Engineer: The target is a class I SAM-dependent methyltransferase from Cytophagales, possibly just one domain of it.

Target sequence: MELDIAINLIRSGVEDLGGPQVWSDLGAGRGLFTQALSTLLPVQSSIYAIDKEETALAHIHVKAGITLHKLRLNFIHDDLPDLKLDGAILANSLHYVKDKHSFLAKLGNSLKADARIILVEYDTDVPNQWVPYPLSFTSATKLFSQKGYKSIQKIGETISVYQRANIYASLVR

Starting minibinder sequence: GLEAFLERIRRGDRAAVARAIELVEERLERARAEGLDSEDNDSEEGRRIREMKRAFREFVAGEDDSALARAARLLLQ

Modelled complex:
Amino acid sequence: MELDIAINLIRSGVEDLGGPQVWSDLGAGRGLFTQALSTLLPVQSSIYAIDKEETALAHIHVKAGITLHKLRLNFIHDDLPDLKLDGAILANSLHYVKDKHSFLAKLGNSLKADARIILVEYDTDVPNQWVPYPLSFTSATKLFSQKGYKSIQKIGETISVYQRANIYASLVR
Amino acid sequence: GLEAFLERIRRGDRAAVARAIELVEERLERARAEGLDSEDNDSEEGRRIREMKRAFREFVAGEDDSALARAARLLLQ
């Protein structure tokens, strides 16, 4: 996915933020969405790029004026630090989580009360070896509603290069 | 040839991308079923399979557009 496509996919989820933000990218990988997010957040914002693979984190770059923190930890199995996040992005990473309810409870403990979640996933519920616990937009709406989130809004969609299903982005708050 | 196919993948040619996905997935599934992708398998084939698997995971995650071509090279080379 090209950076411009990633930026446009999530852009409307990070509008109207006011001042500097503290966000995490959970399962940052090589940092495509960390970089995309850095172009959209206010100057002096911080991003915590979280991934279990140190070599992936080494490649991550952000826009000038954004502070990048690289955390090597397994966001699925490890405790999350209390970062008091204004937002979190889960880009192609939530589909690795089998017990999404327990995970969202854990993530909630690191979020401010008015925090945003941006979810980027394949729009399918059909698993395969590489996407074991998929989450269509319909299933995401049900999951986050059950967890007490009041608004789940599809903010973008793009054709997948993997050719399984379209990729959607949602703003959850 | 190989290089022409890899270049079609890098350009995002739909037929080349679809074919590369099919070939790499089939090989990785067969390797998993035969236990060839274990970290304990220190043969050249085992190391090549694990490298192919890593590249394909990066491609599936949308992290690197060139990763599919790297995985296909490891398969076909």

Analyst: Every structure and outcome here is a computed prediction, and none has been tested in the lab.

Engineer: The first step is A61H+G62Q, at the end of the binder's third helix. How does it fare?

Analyst: It ranks higher than the starting design. A61 offers only a backbone hydrogen bond to target N92. H61 keeps that, packs against N92 and adds hydrogen bonds to the backbone of target G27 and A91. Where G62 hardly meets the target, Q62 lies against target L32, bonds to the backbone of target A28 and pairs backbone to backbone with target M1. Next door, binder E63 gains hydrogen bonds to target M1, Y122 and S160, while binder D65 lets go of M1.

Longer polar side chains seem to reach backbone groups that alanine and glycine cannot, though the credit can't be divided between the edits. Both go forward in the template, our best design so far.

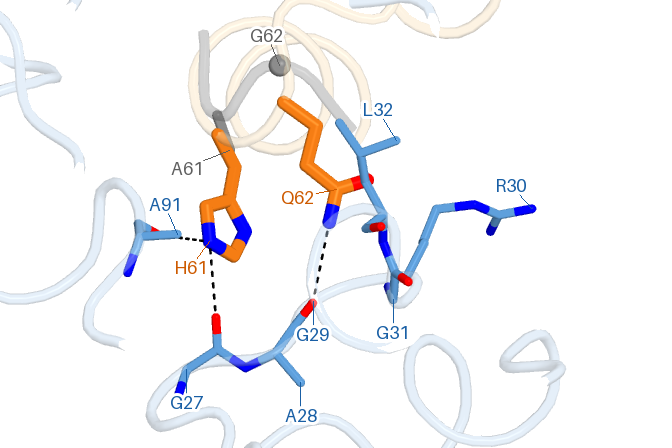
A61H+G62Q near target G27, A28, L32 and A91, with old side chains in gray, new ones in orange and target residues in blue. Dashes in these pictures mark polar contacts in a single prediction; a bond that most other predictions lack is treated as absent in the text.

Engineer: What about A67R, in the fourth helix?

Analyst: That comes out ahead of the template in the prediction. A67 has no lasting contact with the target, whereas R67 rests against target R30. Arginines can stack their flat ends, but this still brings positive charges together. Binder E58 also loses its salt bridge to R30, and binder E25 stops packing against target W130, so the contacts don't readily explain the gain. The template now carries A61H+G62Q+A67R.

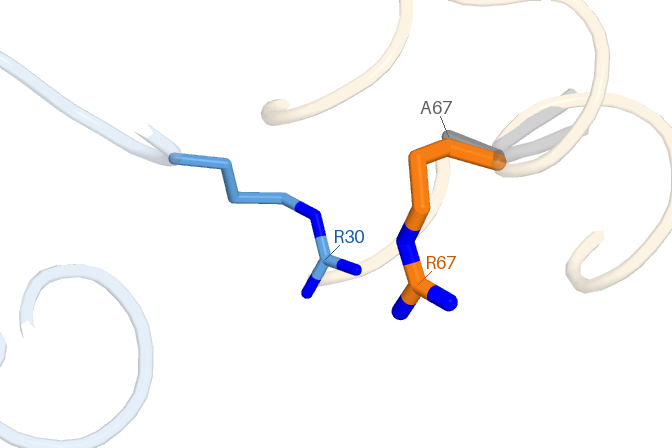
A67R beside target R30.

Engineer: And K53Q, in the third helix?

Analyst: The ranking is about the same. Lysine and glutamine both lie against target W130, which suggests that the side chain's carbon stem matters more here than the charge at its tip. The template keeps K53.

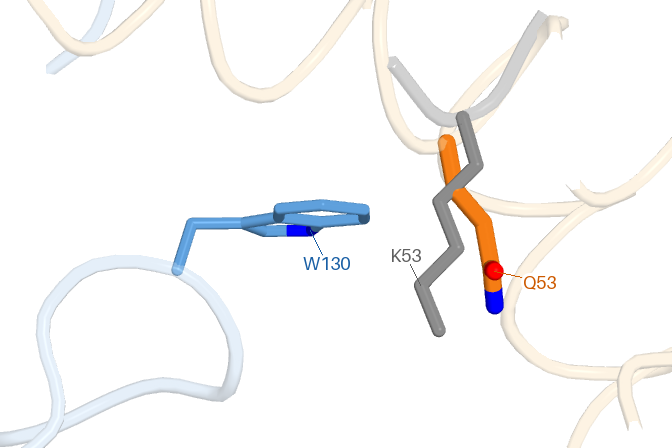
K53Q beside target W130.

Engineer: Next is R57W+E63H, one edit in the third helix and one in the loop after it.

Analyst: This pair ranks far lower. Like R57, W57 packs against target W130, and it adds packing and a hydrogen bond with target Y96. Binder H61, however, trades its bonds to the backbone of target G27 and A91 for bonds to target H95 and Y96.

In the template, binder E63 hydrogen-bonds to target Y122 and S160 and to the backbone of target V161 and Y162. H63 bonds to N92 and Y122 but gives up the links to that S160 to Y162 loop. The new contacts probably fail to make up for the disrupted polar ones, though neither edit can be singled out. Neither is kept.

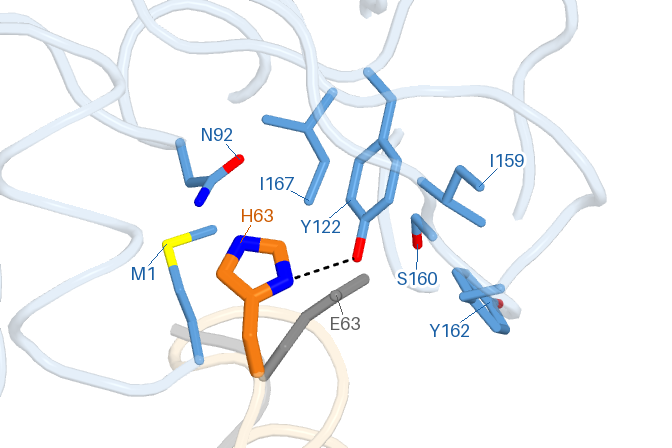
E63H among target M1, N92, Y122, S160, Y162 and I167.

Engineer: How does R14W+D64L do, in the second helix and the loop before the fourth?

Analyst: It falls far behind in the prediction, and the binder can't be placed on the target with confidence. In the template, R14 has no consistent target contact and D64 only grazes target M1 and R30, so the contacts don't account for this. Replacing charged residues with greasy ones might unsettle the binder's own structure, but that is a guess. The template stands.

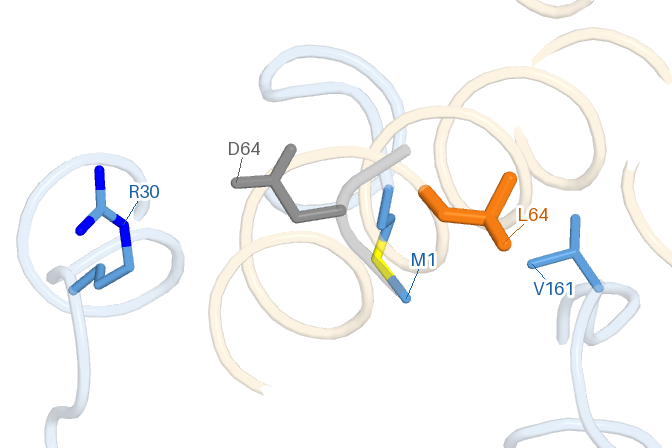
D64L near target M1, R30 and V161, with the variant laid onto the earlier design's pose.

Engineer: What happens with V60I+H61W, near the end of the third helix?

Analyst: The design is predicted to bind much more weakly. I60 does what V60 does, packing against target W130 and Y162 and making a backbone hydrogen bond to target Y122. W61 keeps the bonds to target G27 and N92 and spreads over target G27, G29, S93 and Y96, but loses histidine's bond to the backbone of target A91. Binder E63 also loses its bond to the backbone of target Y162.

Tryptophan has one ring nitrogen to histidine's two, and its bulk may suit this polar spot poorly. The extra carbon at 60 could contribute too. V60 and H61 stay.

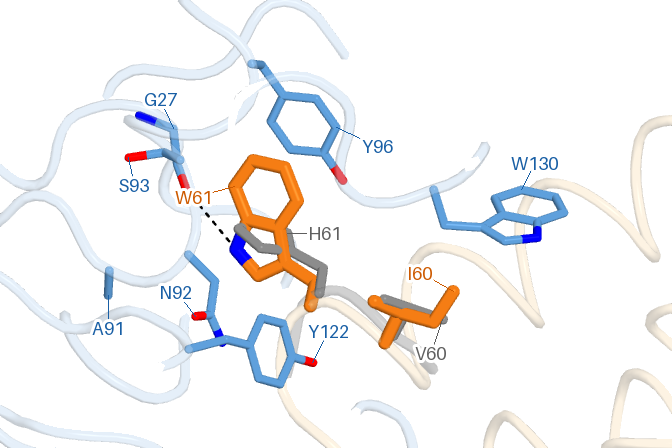
V60I+H61W among target G27, A91, N92, Y96, Y122 and W130.

Engineer: Take E58W+E63G, in the third helix and the following loop.

Analyst: It ranks far below the template, with no reliable binding position. Binder E58 normally lies against target R30. Glycine at 63 has no side chain to make glutamate's hydrogen bonds, and it makes the loop more flexible. That is a plausible cause, but the bulky W58 may share the blame. Both edits are dropped.

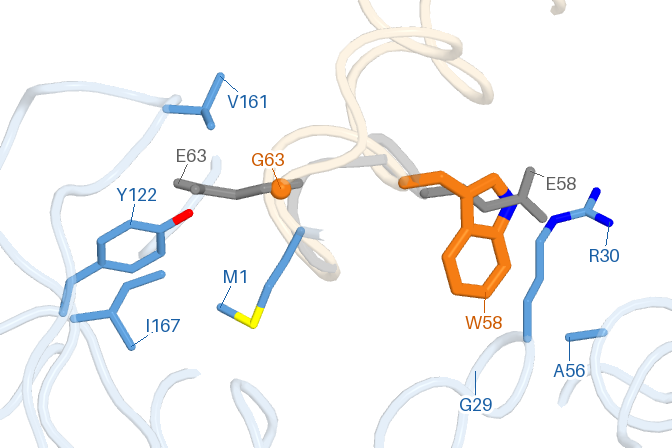
E58W+E63G near target M1, R30, Y122, V161 and I167.

Engineer: And Q62L+E63L, where the third helix runs into the loop?

Analyst: This comes out far behind in the prediction, and how the binder would sit is uncertain. Leucine is near these residues in size, but its side chain can't hydrogen-bond. It could replace neither Q62's bonds to the backbone of target A28 and L32 nor E63's to target Y122 and the S160 to Y162 loop. Filling the space is probably not enough, and the template is unchanged.

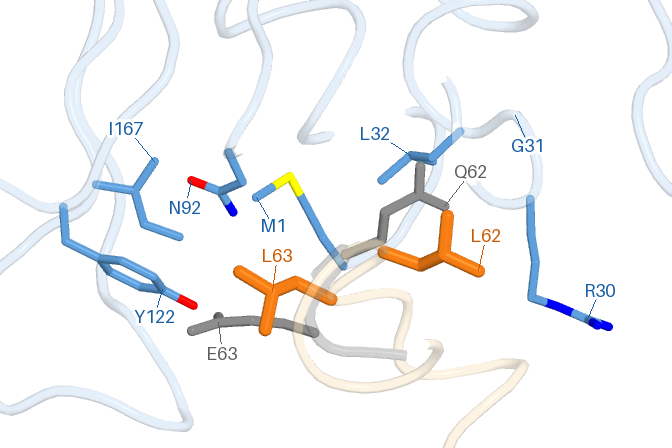
Q62L+E63L near target M1, L32, N92, Y122 and I167, with the variant overlaid on the earlier design's pose.

Engineer: What does L28K+R57Y give, in the second and third helices?

Analyst: A much lower rank, and no trustworthy arrangement of the complex. Binder L28 and R57 both pack against target W130 in the template. Lysine puts a charge where leucine offers a nonpolar surface, and tyrosine replaces a flexible chain with a rigid ring. Either could spoil the fit around that tryptophan, and neither is carried forward.

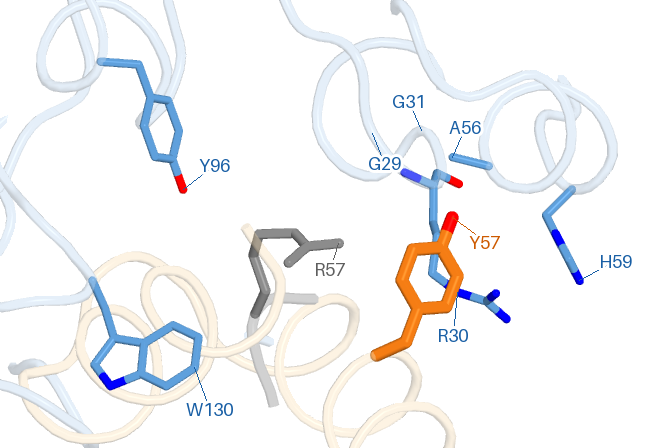
R57Y near target R30, Y96 and W130, with the variant placed on the earlier design's pose.

Engineer: How about E25N, in the second helix?

Analyst: It comes out roughly level with the template in the prediction. Binder E25 packs against target Y162 and hydrogen-bonds to it, while the shorter, neutral N25 bonds to target W130 instead. One polar contact seems to stand in for another, so the charge looks dispensable. With no gain, E25 stays.

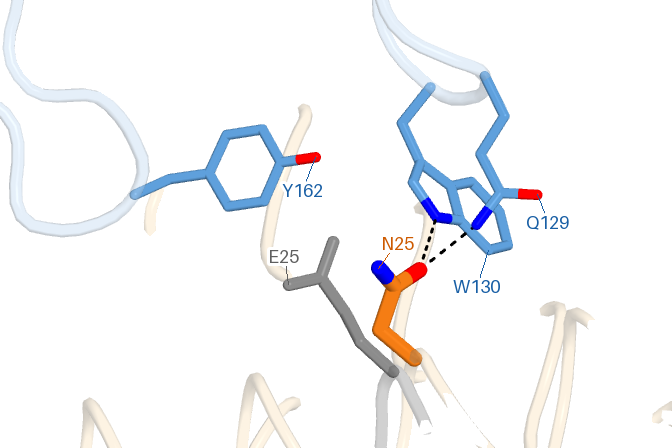
E25N near target Q129, W130 and Y162.

Engineer: Now E63H+D65L, in the loop and at the start of the fourth helix.

Analyst: That ranks lower. H63 keeps the backbone pairing with target M1 and still packs against target S160, V161 and I167, but glutamate's side-chain hydrogen bonds are gone. Binder D65 only brushes V161, and L65 finds no stable partner. Binder V17 gains contact with V161, while binder Q62 loses its bond to target L32 and binder R67 leaves target R30.

Both designs containing H63 lose the bonds to the target's S160 to Y162 loop, which points toward that edit without isolating it. The template stays as it is.

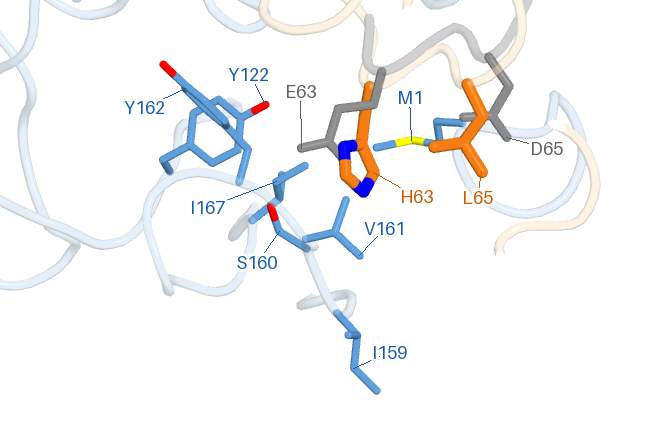
E63H+D65L near target M1, Y122, S160, V161, Y162 and I167.

Engineer: What does E63F do on its own?

Analyst: Predicted binding is much weaker. F63 retains the backbone bond to target M1 and packs against target M1, F33, N92, Y122 and I167, but its ring can't make glutamate's hydrogen bonds. Nearby, binder H61 loses its bond to target A91, and binder F59 comes off target V161.

This single edit shows that position 63 matters in the prediction. The likely reason is that a carboxylate can accept hydrogen bonds from the hydroxyls and backbone NH groups gathered here, which packing doesn't replace. E63 is retained.

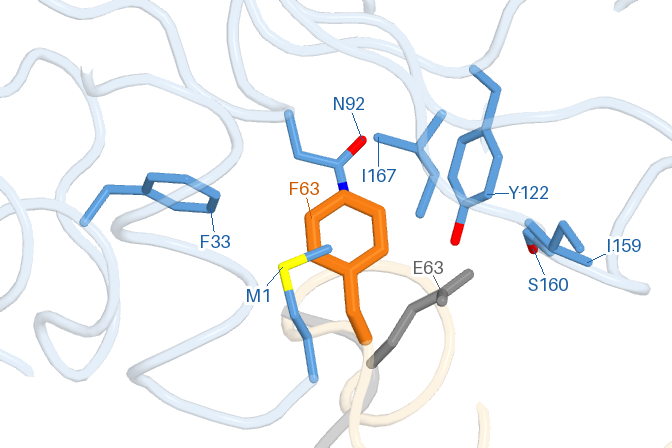
E63F among target M1, F33, N92, Y122, S160 and I167.

Engineer: And Q62T, at the end of the third helix?

Analyst: It lands far behind in the prediction. T62 still pairs with the backbone of target M1 and touches target L32, but the hydrogen bonds to the backbone of target A28 and L32 disappear. Threonine is polar, yet probably too short to reach them. That fits the earlier gain when glutamine replaced glycine, and Q62 stays.

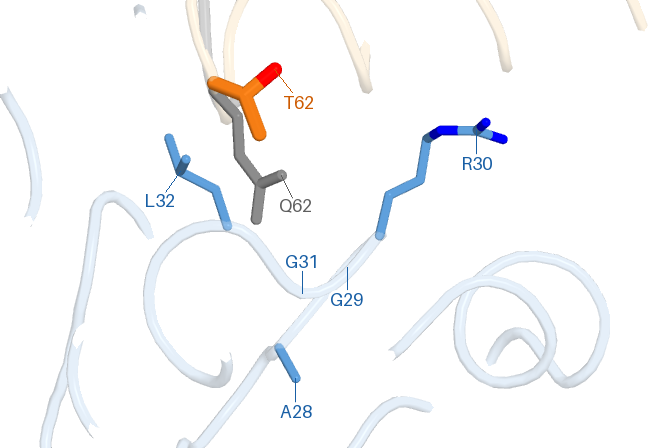
Q62T beside the target loop from A28 to L32.

Engineer: How does L28F+E63K fare, in the second helix and the loop?

Analyst: It ranks much lower, and the prediction offers no dependable placement. Lysine reverses the charge at binder position 63 and donates hydrogen bonds where glutamate accepts them. Phenylalanine might also crowd the spot where binder L28 meets target W130. Their effects can't be separated, and both are discarded.

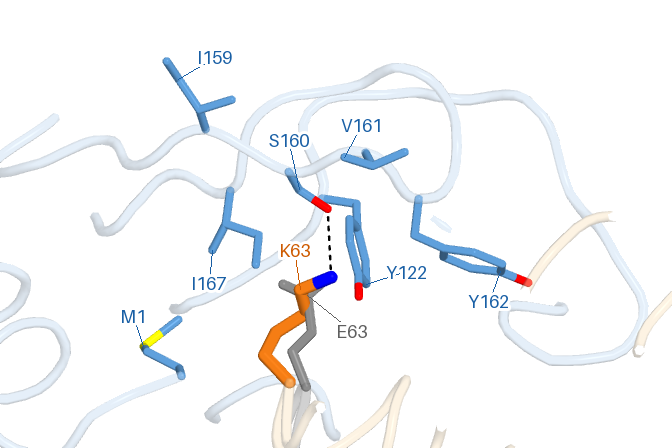
E63K near target M1, Y122, S160, V161, Y162 and I167.

Engineer: What about F56V, in the third helix?

Analyst: The binder is predicted to bind far more weakly. F56 packs against both target W130 and Y162, while V56 reaches only W130. Binder E25 also switches from Y162 to W130, and binder K53 loses touch with W130. Since a similar switch costs little in E25N, the likelier cause is the missing ring that spans both target aromatics. F56 stays.

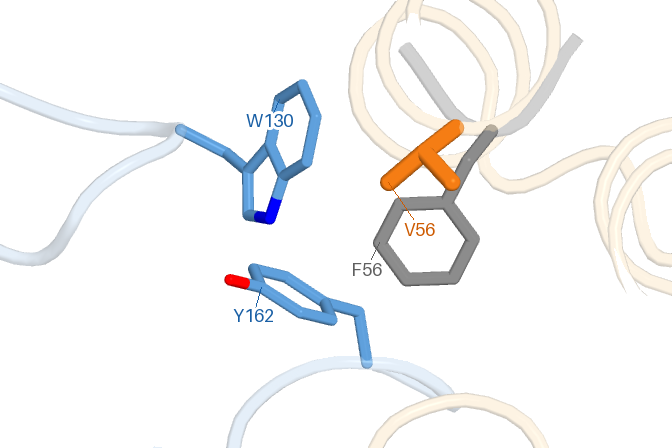
F56V beside target W130 and Y162.

Engineer: Which design is best overall?

Analyst: The template with A61H+G62Q+A67R. It ranks far higher than the starting design, and its interface is predicted with confidence.

Final sequence: GLEAFLERIRRGDRAAVARAIELVEERLERARAEGLDSEDNDSEEGRRIREMKRAFREFVHQEDDSRLARAARLLLQ

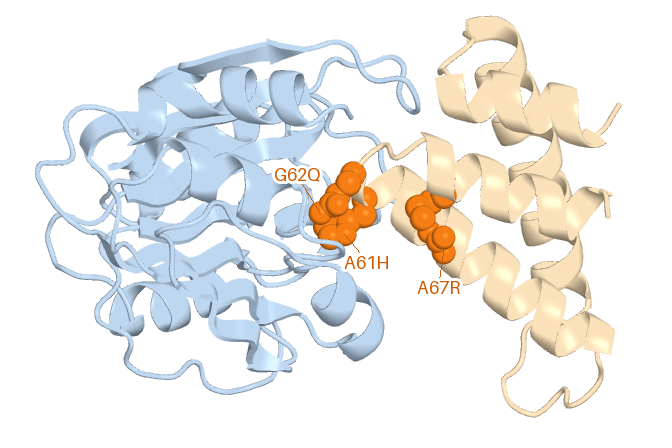
The whole final complex, with the target in pale blue, the binder in pale orange and side chains that differ from the start as orange spheres.

Engineer: So what does this target want from a binder?

Analyst: The predictions favor nonpolar packing around target W130 and Y162. Binder F56 and V60 touch both, with I21, L28, R57 and F59 around them, and the evidence is clearest for a large ring at 56.

Beside that patch, they favor polar side chains that reach the target's backbone: histidine at 61 for G27 and A91, glutamine at 62 for A28 and L32, and glutamate at 63 for Y122 and the S160 to Y162 loop. Support for H61 comes only from paired edits. Arginine at 67 helps for unclear reasons, while binder positions 25 and 53 tolerate the neutral polar replacements tried.

They argue against shrinking 56, shortening 62 or replacing E63. Every design that gives up hydrogen bonds at 61 to 63 for more nonpolar bulk ranks lower.